Mutating a nanobody against a dinoflagellate 10 kDa chaperonin

The chemical problem at this site on the 10 kDa chaperonin from Dinophyceae was its mixed surface. Hydrophobic side chains sat among polar and charged ones, spread over strands and loops. A binder for such a surface has to bury the greasy parts without stripping water from polar groups and leaving them unpaired. All structures and outcomes here came from computational prediction and assessment of the interface, and none was measured.

Target sequence: MQAFKKFLPLADRILVQKLKADKKSLGGILLPDSAKSEMNQATVFAVGMGRRNQKGDLLTMGTKVGDVVVIPRYGGTEIKLDGEEYQIYRDEDIVGIIREE

Starting nanobody: QVQLVESGGGLVQAGGSLRLSCAASGLTLSRKALGWFRQAPGKEREFVAAIISRIYTLYADSVKGRFTISRDNSKNTQYLQMNSLKPEDTAVYYCAALALGSRNLFDGEYYWGQGTQVTVSS

Co-folded model of the target and the binder:
Amino acid sequence: MQAFKKFLPLADRILVQKLKADKKSLGGILLPDSAKSEMNQATVFAVGMGRRNQKGDLLTMGTKVGDVVVIPRYGGTEIKLDGEEYQIYRDEDIVGIIREE
Amino acid sequence: QVQLVESGGGLVQAGGSLRLSCAASGLTLSRKALGWFRQAPGKEREFVAAIISRIYTLYADSVKGRFTISRDNSKNTQYLQMNSLKPEDTAVYYCAALALGSRNLFDGEYYWGQGTQVTVSS
């Protein structure tokens, strides 16, 4: 749980954890047509300070800790922290943020 | 001014239940990482439960299956339902919310409540 406490993503990178692939047990139902956003969802655990533009301005991060995001189909870096699998993406490559409202 | 106010603590016999509440003012709990921690006398504060996101909830091994964390956004309140209580659950329970702008779940700035005492008699 606390393995990422010391991890600081650089630039606009974010540390996320994907919704696990064996989460087919939502009510015990297999959902094959769900090559769907739920399989591409992740929770944000840490965010960097942001990247700078050509002028040197620090660009505001689009994501924050606790967000549920849709990650791109490709890319991302797998990392293991304290026995748990995490993924690193760039903020600018995140497809979107899923809102509850 | 941000405040987190816990309530619902008290004395209960082993095997009993309590529901802790944590009402927030001055900040909105929706879409924030939330949690409960506890501290027994002479021990370090320990993690109990957290809502990291809508799809990610965590529990300490010692409370799994017995405790349930939840959030009611309309009341800006988080809850900890504690069932099958044991004497080792005796502690001061603190609610916590991650401050806006924090960049890391555990190395970030948190708002803390003042705590509520839970005492489980055998």

Numbering is sequential along each chain and follows no antibody scheme. Each variant was compared with the parent, meaning the best design up to that point. The starting nanobody had no reliably predicted binding orientation.

R31Y+R103Y was disfavored by the calculation. It exchanged positive charges in CDR1 and CDR3 for aromatic rings. Tyrosine is common in antibody interfaces, but neither the parent nor the variant could be placed on the target with confidence, so there were no contacts to explain the result.

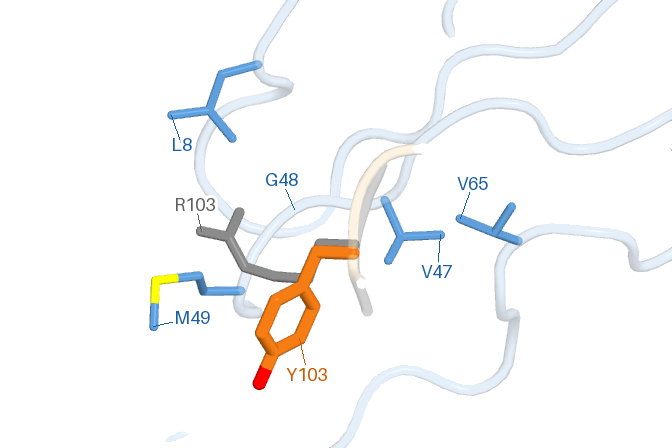
Binder R103Y with target L8, V47 and M49, showing the old side chain in gray, the new one in orange and target residues in blue. Each close-up shows one of several predicted models, with close polar atoms joined by dashes; the text counts only contacts that most of the models share.

The calculation also disfavored R31F+I52V. This put a nonpolar ring in CDR1 and shortened a CDR2 side chain by one carbon. The orientation remained uncertain, and neither mutation could be singled out as the cause.

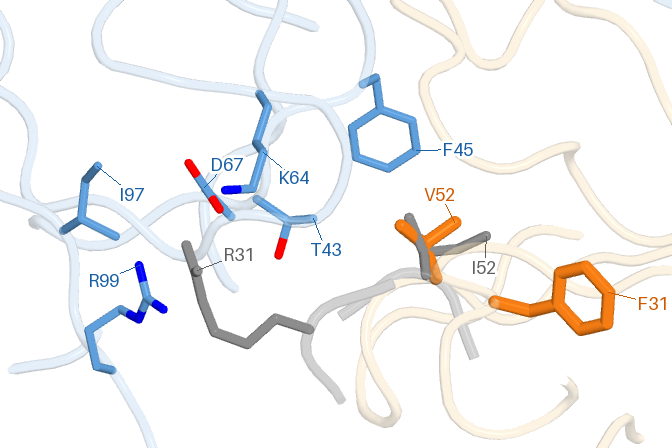
Binder I52V and R31F with target T43, F45, K64 and R99.

S53G+R54P, in CDR2, was disfavored as well. Glycine loosens a backbone and proline restricts it, so the pair may have altered the loop's shape as well as removing a charge. Without a dependable complex, that was only a guess. The starting sequence remained the parent.

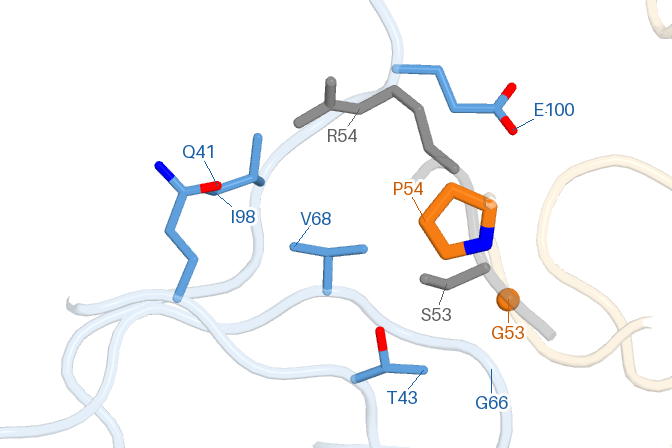
Binder S53G and R54P with target T43, G66 and E100.

L105F, in CDR3, was strongly favored by the calculation and became the parent. The nanobody now had a confidently predicted orientation, with its new ring near target F4, F45 and V65. A flat aromatic side chain plausibly suited that hydrophobic patch better than leucine. However, the ring only grazed those residues, so its direct contacts hardly explained so large a gain. It may have helped CDR3 settle in a way that let the rest of the interface form.

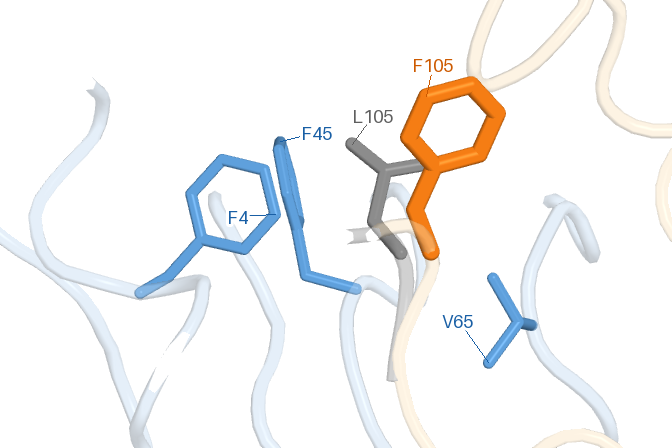
Binder L105F with target F4, F45 and V65.

On its own, I52V made no appreciable difference and was not kept. Either side chain at this CDR2 position rested against target T43 and F45. Elsewhere, binder R103 lost its contact with target L8 and its hydrogen bond to the backbone of target P9, but gained target V47, while binder F105 settled against target F45. These changes may have roughly cancelled.

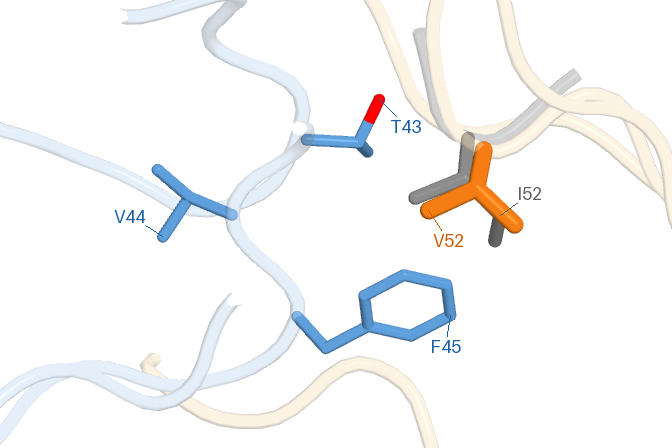
Binder I52V with target T43, V44 and F45.

Y56L, also in CDR2, was disfavored. The tyrosine had lain against target Q17, T43 and F45 and hydrogen-bonded to Q17. Leucine kept the T43 and F45 contacts but lost Q17 entirely, suggesting that this partly polar spot called for a side chain able to form hydrogen bonds. CDR3 gained some packing, but binder R31 lost its contacts with target K64 and R99, and binder R71 lost a salt bridge to target E100.

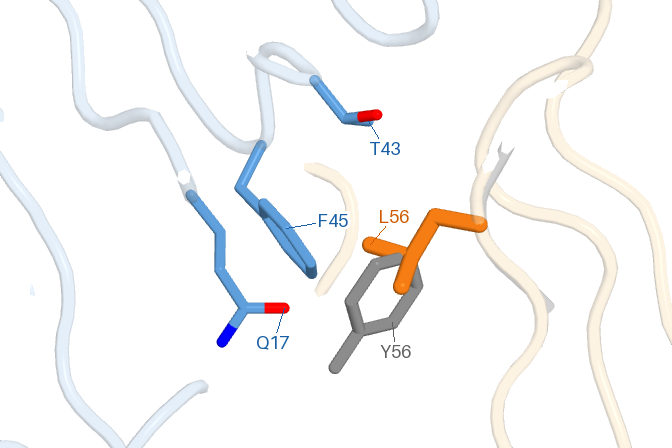
Binder Y56L with target Q17, T43 and F45.

The calculation disfavored the CDR3 pair F106Y+D107M. Binder F106 had contacted target M1, F4 and K5, and tyrosine retained only the latter two. Methionine reached target K5, K6 and L8, whereas aspartate had merely brushed L8. The salt bridge to target E100 passed from binder R71 to R54, and binder N104 lost contact with target K5. A hydroxyl may have been costly in the greasy surroundings of position 106, but the two mutations were not tested separately.

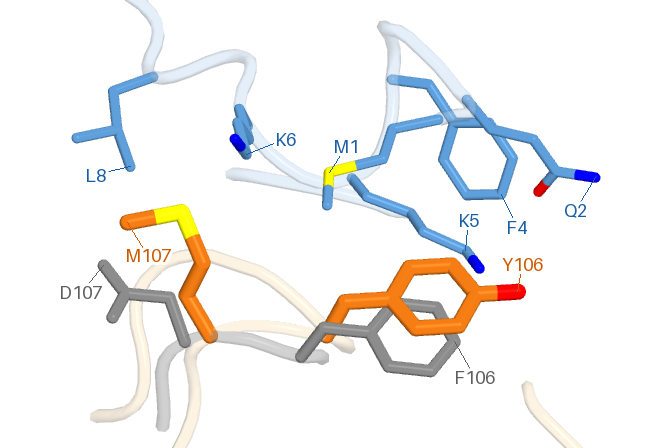
Binder F106Y and D107M with target M1, F4, K5, K6 and L8.

K32P+I55V+Y56H was favored, and all three mutations were carried forward. In CDR1, proline met target G66, where lysine had made no lasting contact. In CDR2, valine kept target L19 but lost V68. Histidine preserved the tyrosine's contacts, including the hydrogen bond to target Q17, and added a hydrogen bond to target T43 and packing against L19. With two ring nitrogens, histidine can serve two polar partners while still offering a flat face.

The whole nanobody also shifted. Its framework residues F37 and F47 came against target F4, and F37 reached target A3 too. Binder R31 lost its backbone hydrogen bond to target K64 but moved away from the similarly charged target R99. Any of these changes could have contributed, so no single mutation could be credited.

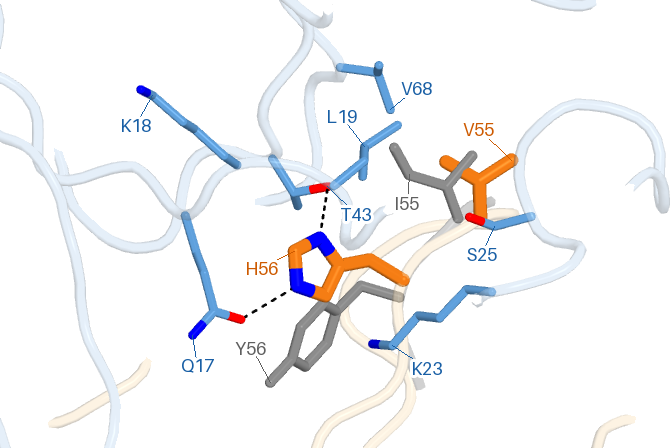
Binder Y56H and I55V with target Q17, L19, T43 and V68.

A33G+F106L+D107L came out about level with the parent, which was retained. Position 33 in CDR1 had no persistent target contact in either form. In CDR3, F106 had by now been lying among target F4, L15, F45 and Y86, and the smaller leucine reached only F4 and L15. Leucine at 107 gave up a salt bridge to target K6, but still touched that lysine and added target L8. Packing gained at one position may have offset packing lost at the other.

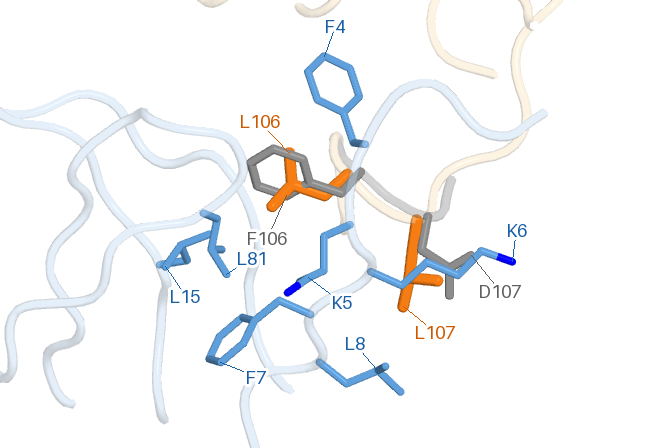
Binder F106L and D107L with target F4, K6, L8 and L15.

I52N+R54K+H56W was strongly disfavored by the calculation, and the complex could no longer be predicted with confidence. In the parent's CDR2, I52 had covered target T43 and F45, R54 had formed a salt bridge with target E100, and H56 had hydrogen-bonded to target Q17 and T43. The variant made the first position polar, shortened the charged reach of the second and put a much larger ring at the third. Each was a plausible liability, but their shares were unknown.

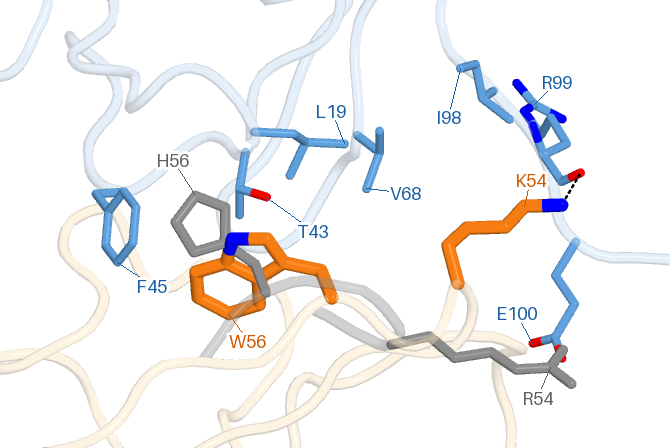
Binder H56W and R54K with target L19, T43, F45 and E100.

The single CDR3 mutation S102I was also strongly disfavored. Serine had only skimmed target V65, and isoleucine only skimmed target V47, so local contacts explained little. The nanobody shifted, however, and its F37 lost target A3 and F4 while its F47 moved from target F4 to Q2. New contacts from binder R54 and L58 apparently did not compensate. A bulky, branched residue may have reshaped CDR3 enough to disturb packing some distance away.

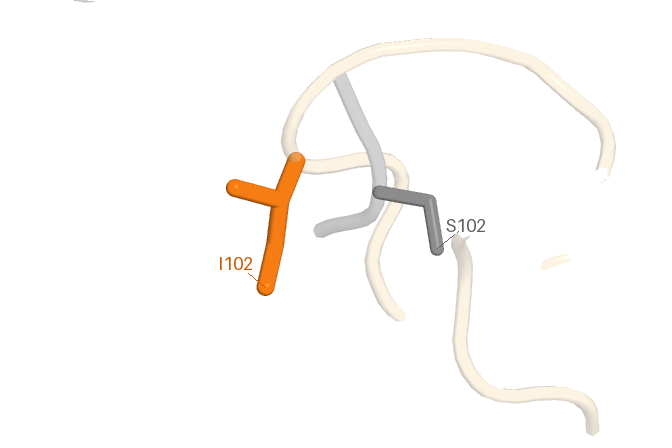
Binder S102I, with no target residue near enough to be drawn.

I52V, tried again on the current parent, was neither favored nor disfavored. Valine still covered target T43 and F45, and the only loss was between binder F37 and target A3. Isoleucine stayed, although its extra carbon seemed to matter little.

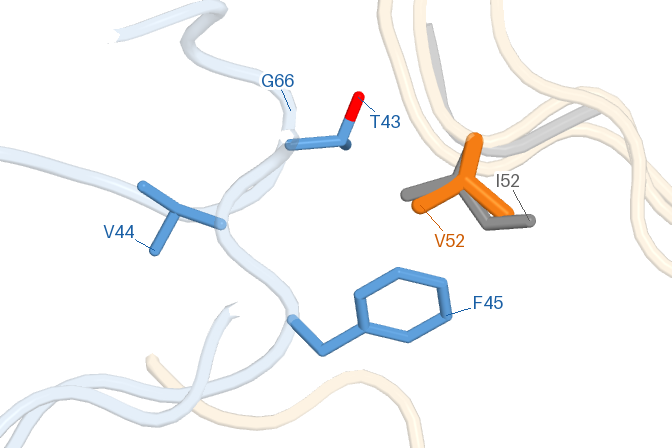
Binder I52V with target T43, F45 and G66.

The calculation disfavored N104D+Y110F, both in CDR3. Position 110 made no consistent contact with either ring. Binder N104 had hydrogen-bonded to the backbone of target F7, and aspartate lost that bond while staying against target A46. Asparagine can donate a hydrogen bond to a backbone carbonyl and charged aspartate cannot, which offered a likely explanation, although Y110F could not be ruled out. Binder F37 also lost target A3.

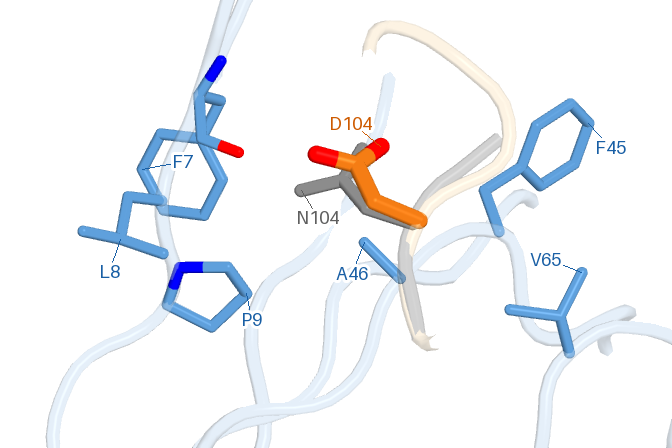
Binder N104D with target F7, P9 and A46.

S53G+D107T was favored by the calculation and became the parent. In CDR2, serine had packed against and hydrogen-bonded to target T43, whereas glycine only lightly touched target G66. In CDR3, threonine stayed against target K6 without the salt bridge. Binder V55 and L98 also lost target L19 and V65, respectively. These changes were nearly all losses and did not explain the gain. Glycine may have relaxed CDR2, or a neutral residue at 107 may have been cheaper to shield from water. S53G had earlier been disfavored alongside R54P on a different parent, a reminder that a pair's result need not apply to each member.

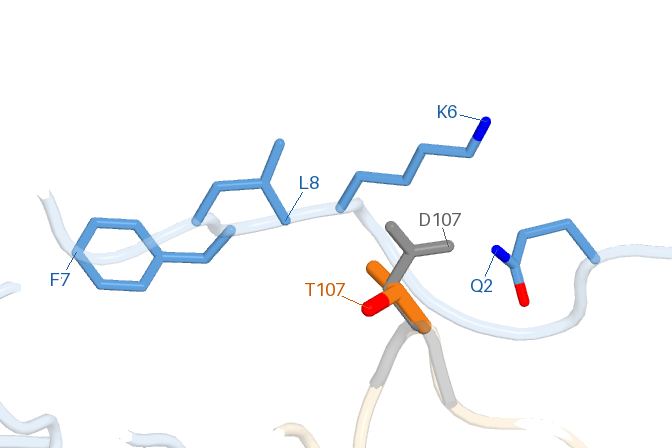
Binder D107T with target K6, F7 and L8.

The calculation was indifferent to I52V+T57L, and the parent stood. Valine again preserved the contacts with target T43 and F45. Position 57, also in CDR2, did not steadily engage the target as either residue, so the added hydrophobic surface apparently had nothing to cover.

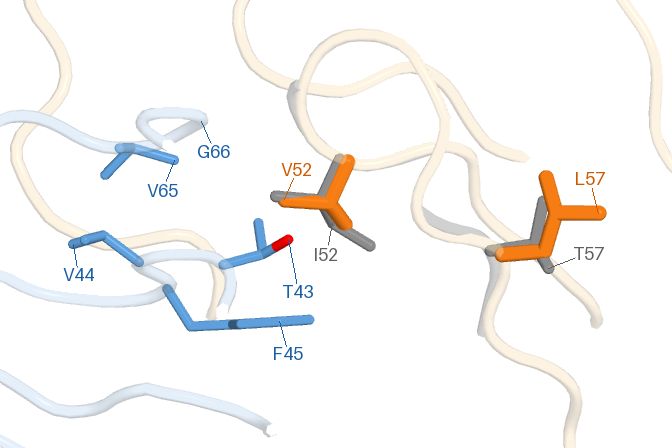
Binder I52V and T57L with target T43, F45 and V65.

Y59R+T107V left the result essentially unchanged and was not adopted. Arginine at CDR2 position 59 only grazed target E84, as tyrosine had, and formed no salt bridge despite the opposite charges. In CDR3, valine kept target K6 and added L8, with no evident net benefit for the pair.

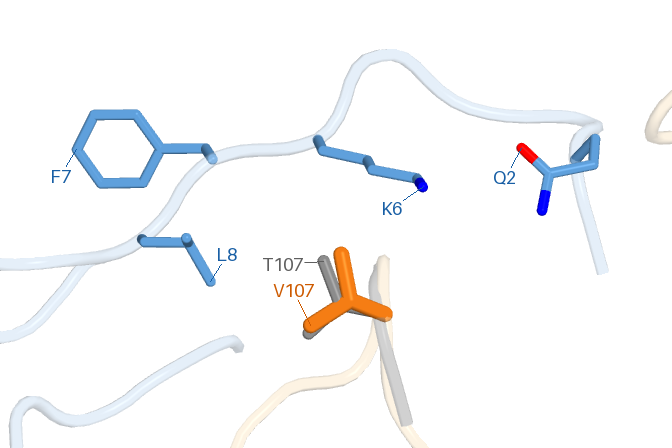
Binder T107V with target K6, F7 and L8.

The best design overall carried K32P+S53G+I55V+Y56H+L105F+D107T. The calculation strongly favored it over the starting nanobody, and its interface was predicted with confidence.

Final nanobody: QVQLVESGGGLVQAGGSLRLSCAASGLTLSRPALGWFRQAPGKEREFVAAIIGRVHTLYADSVKGRFTISRDNSKNTQYLQMNSLKPEDTAVYYCAALALGSRNFFTGEYYWGQGTQVTVSS

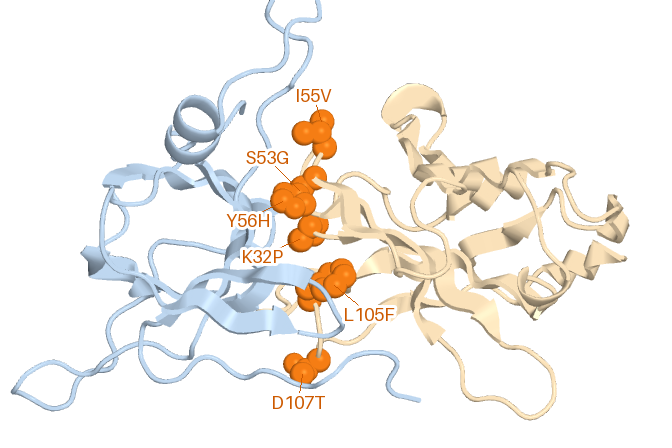
The whole final complex, with the target in pale blue, the binder in pale orange and side chains that differ from the start as orange spheres.

For a binder to this target, the predictions favored aromatic coverage of the patch around target F4 and F45. Binder F105, from the one mutation that gave a large gain alone, ended up against both. Binder F106 extended that coverage to target L15, L81 and Y86, and the nanobody's framework F37 and F47 also met target F4. CDR3 added hydrogen bonds to the target's backbone, from binder N104 to target F7 and from the backbones of binder R103 and F105 to target V47 and F45, respectively.

In CDR2, the favored design had a branched hydrophobic residue at 52, where isoleucine and valine served about equally, and an arginine at 54 paired with target E100. At 56 it had a compact polar ring hydrogen-bonded to target Q17 and T43. Binder P32, G53 and V55 arrived in favored combinations, so their individual value remained uncertain. Position 107 appeared tolerant and did not need a salt bridge.

The predictions argued against leucine at binder position 56 and isoleucine in place of the small serine at 102. Less certainly, because they were tested only in combination, they also argued against tyrosine at 106, aspartate at 104, and asparagine at 52 together with lysine at 54 and tryptophan at 56. Extra contacts alone were a poor guide to what the calculation favored.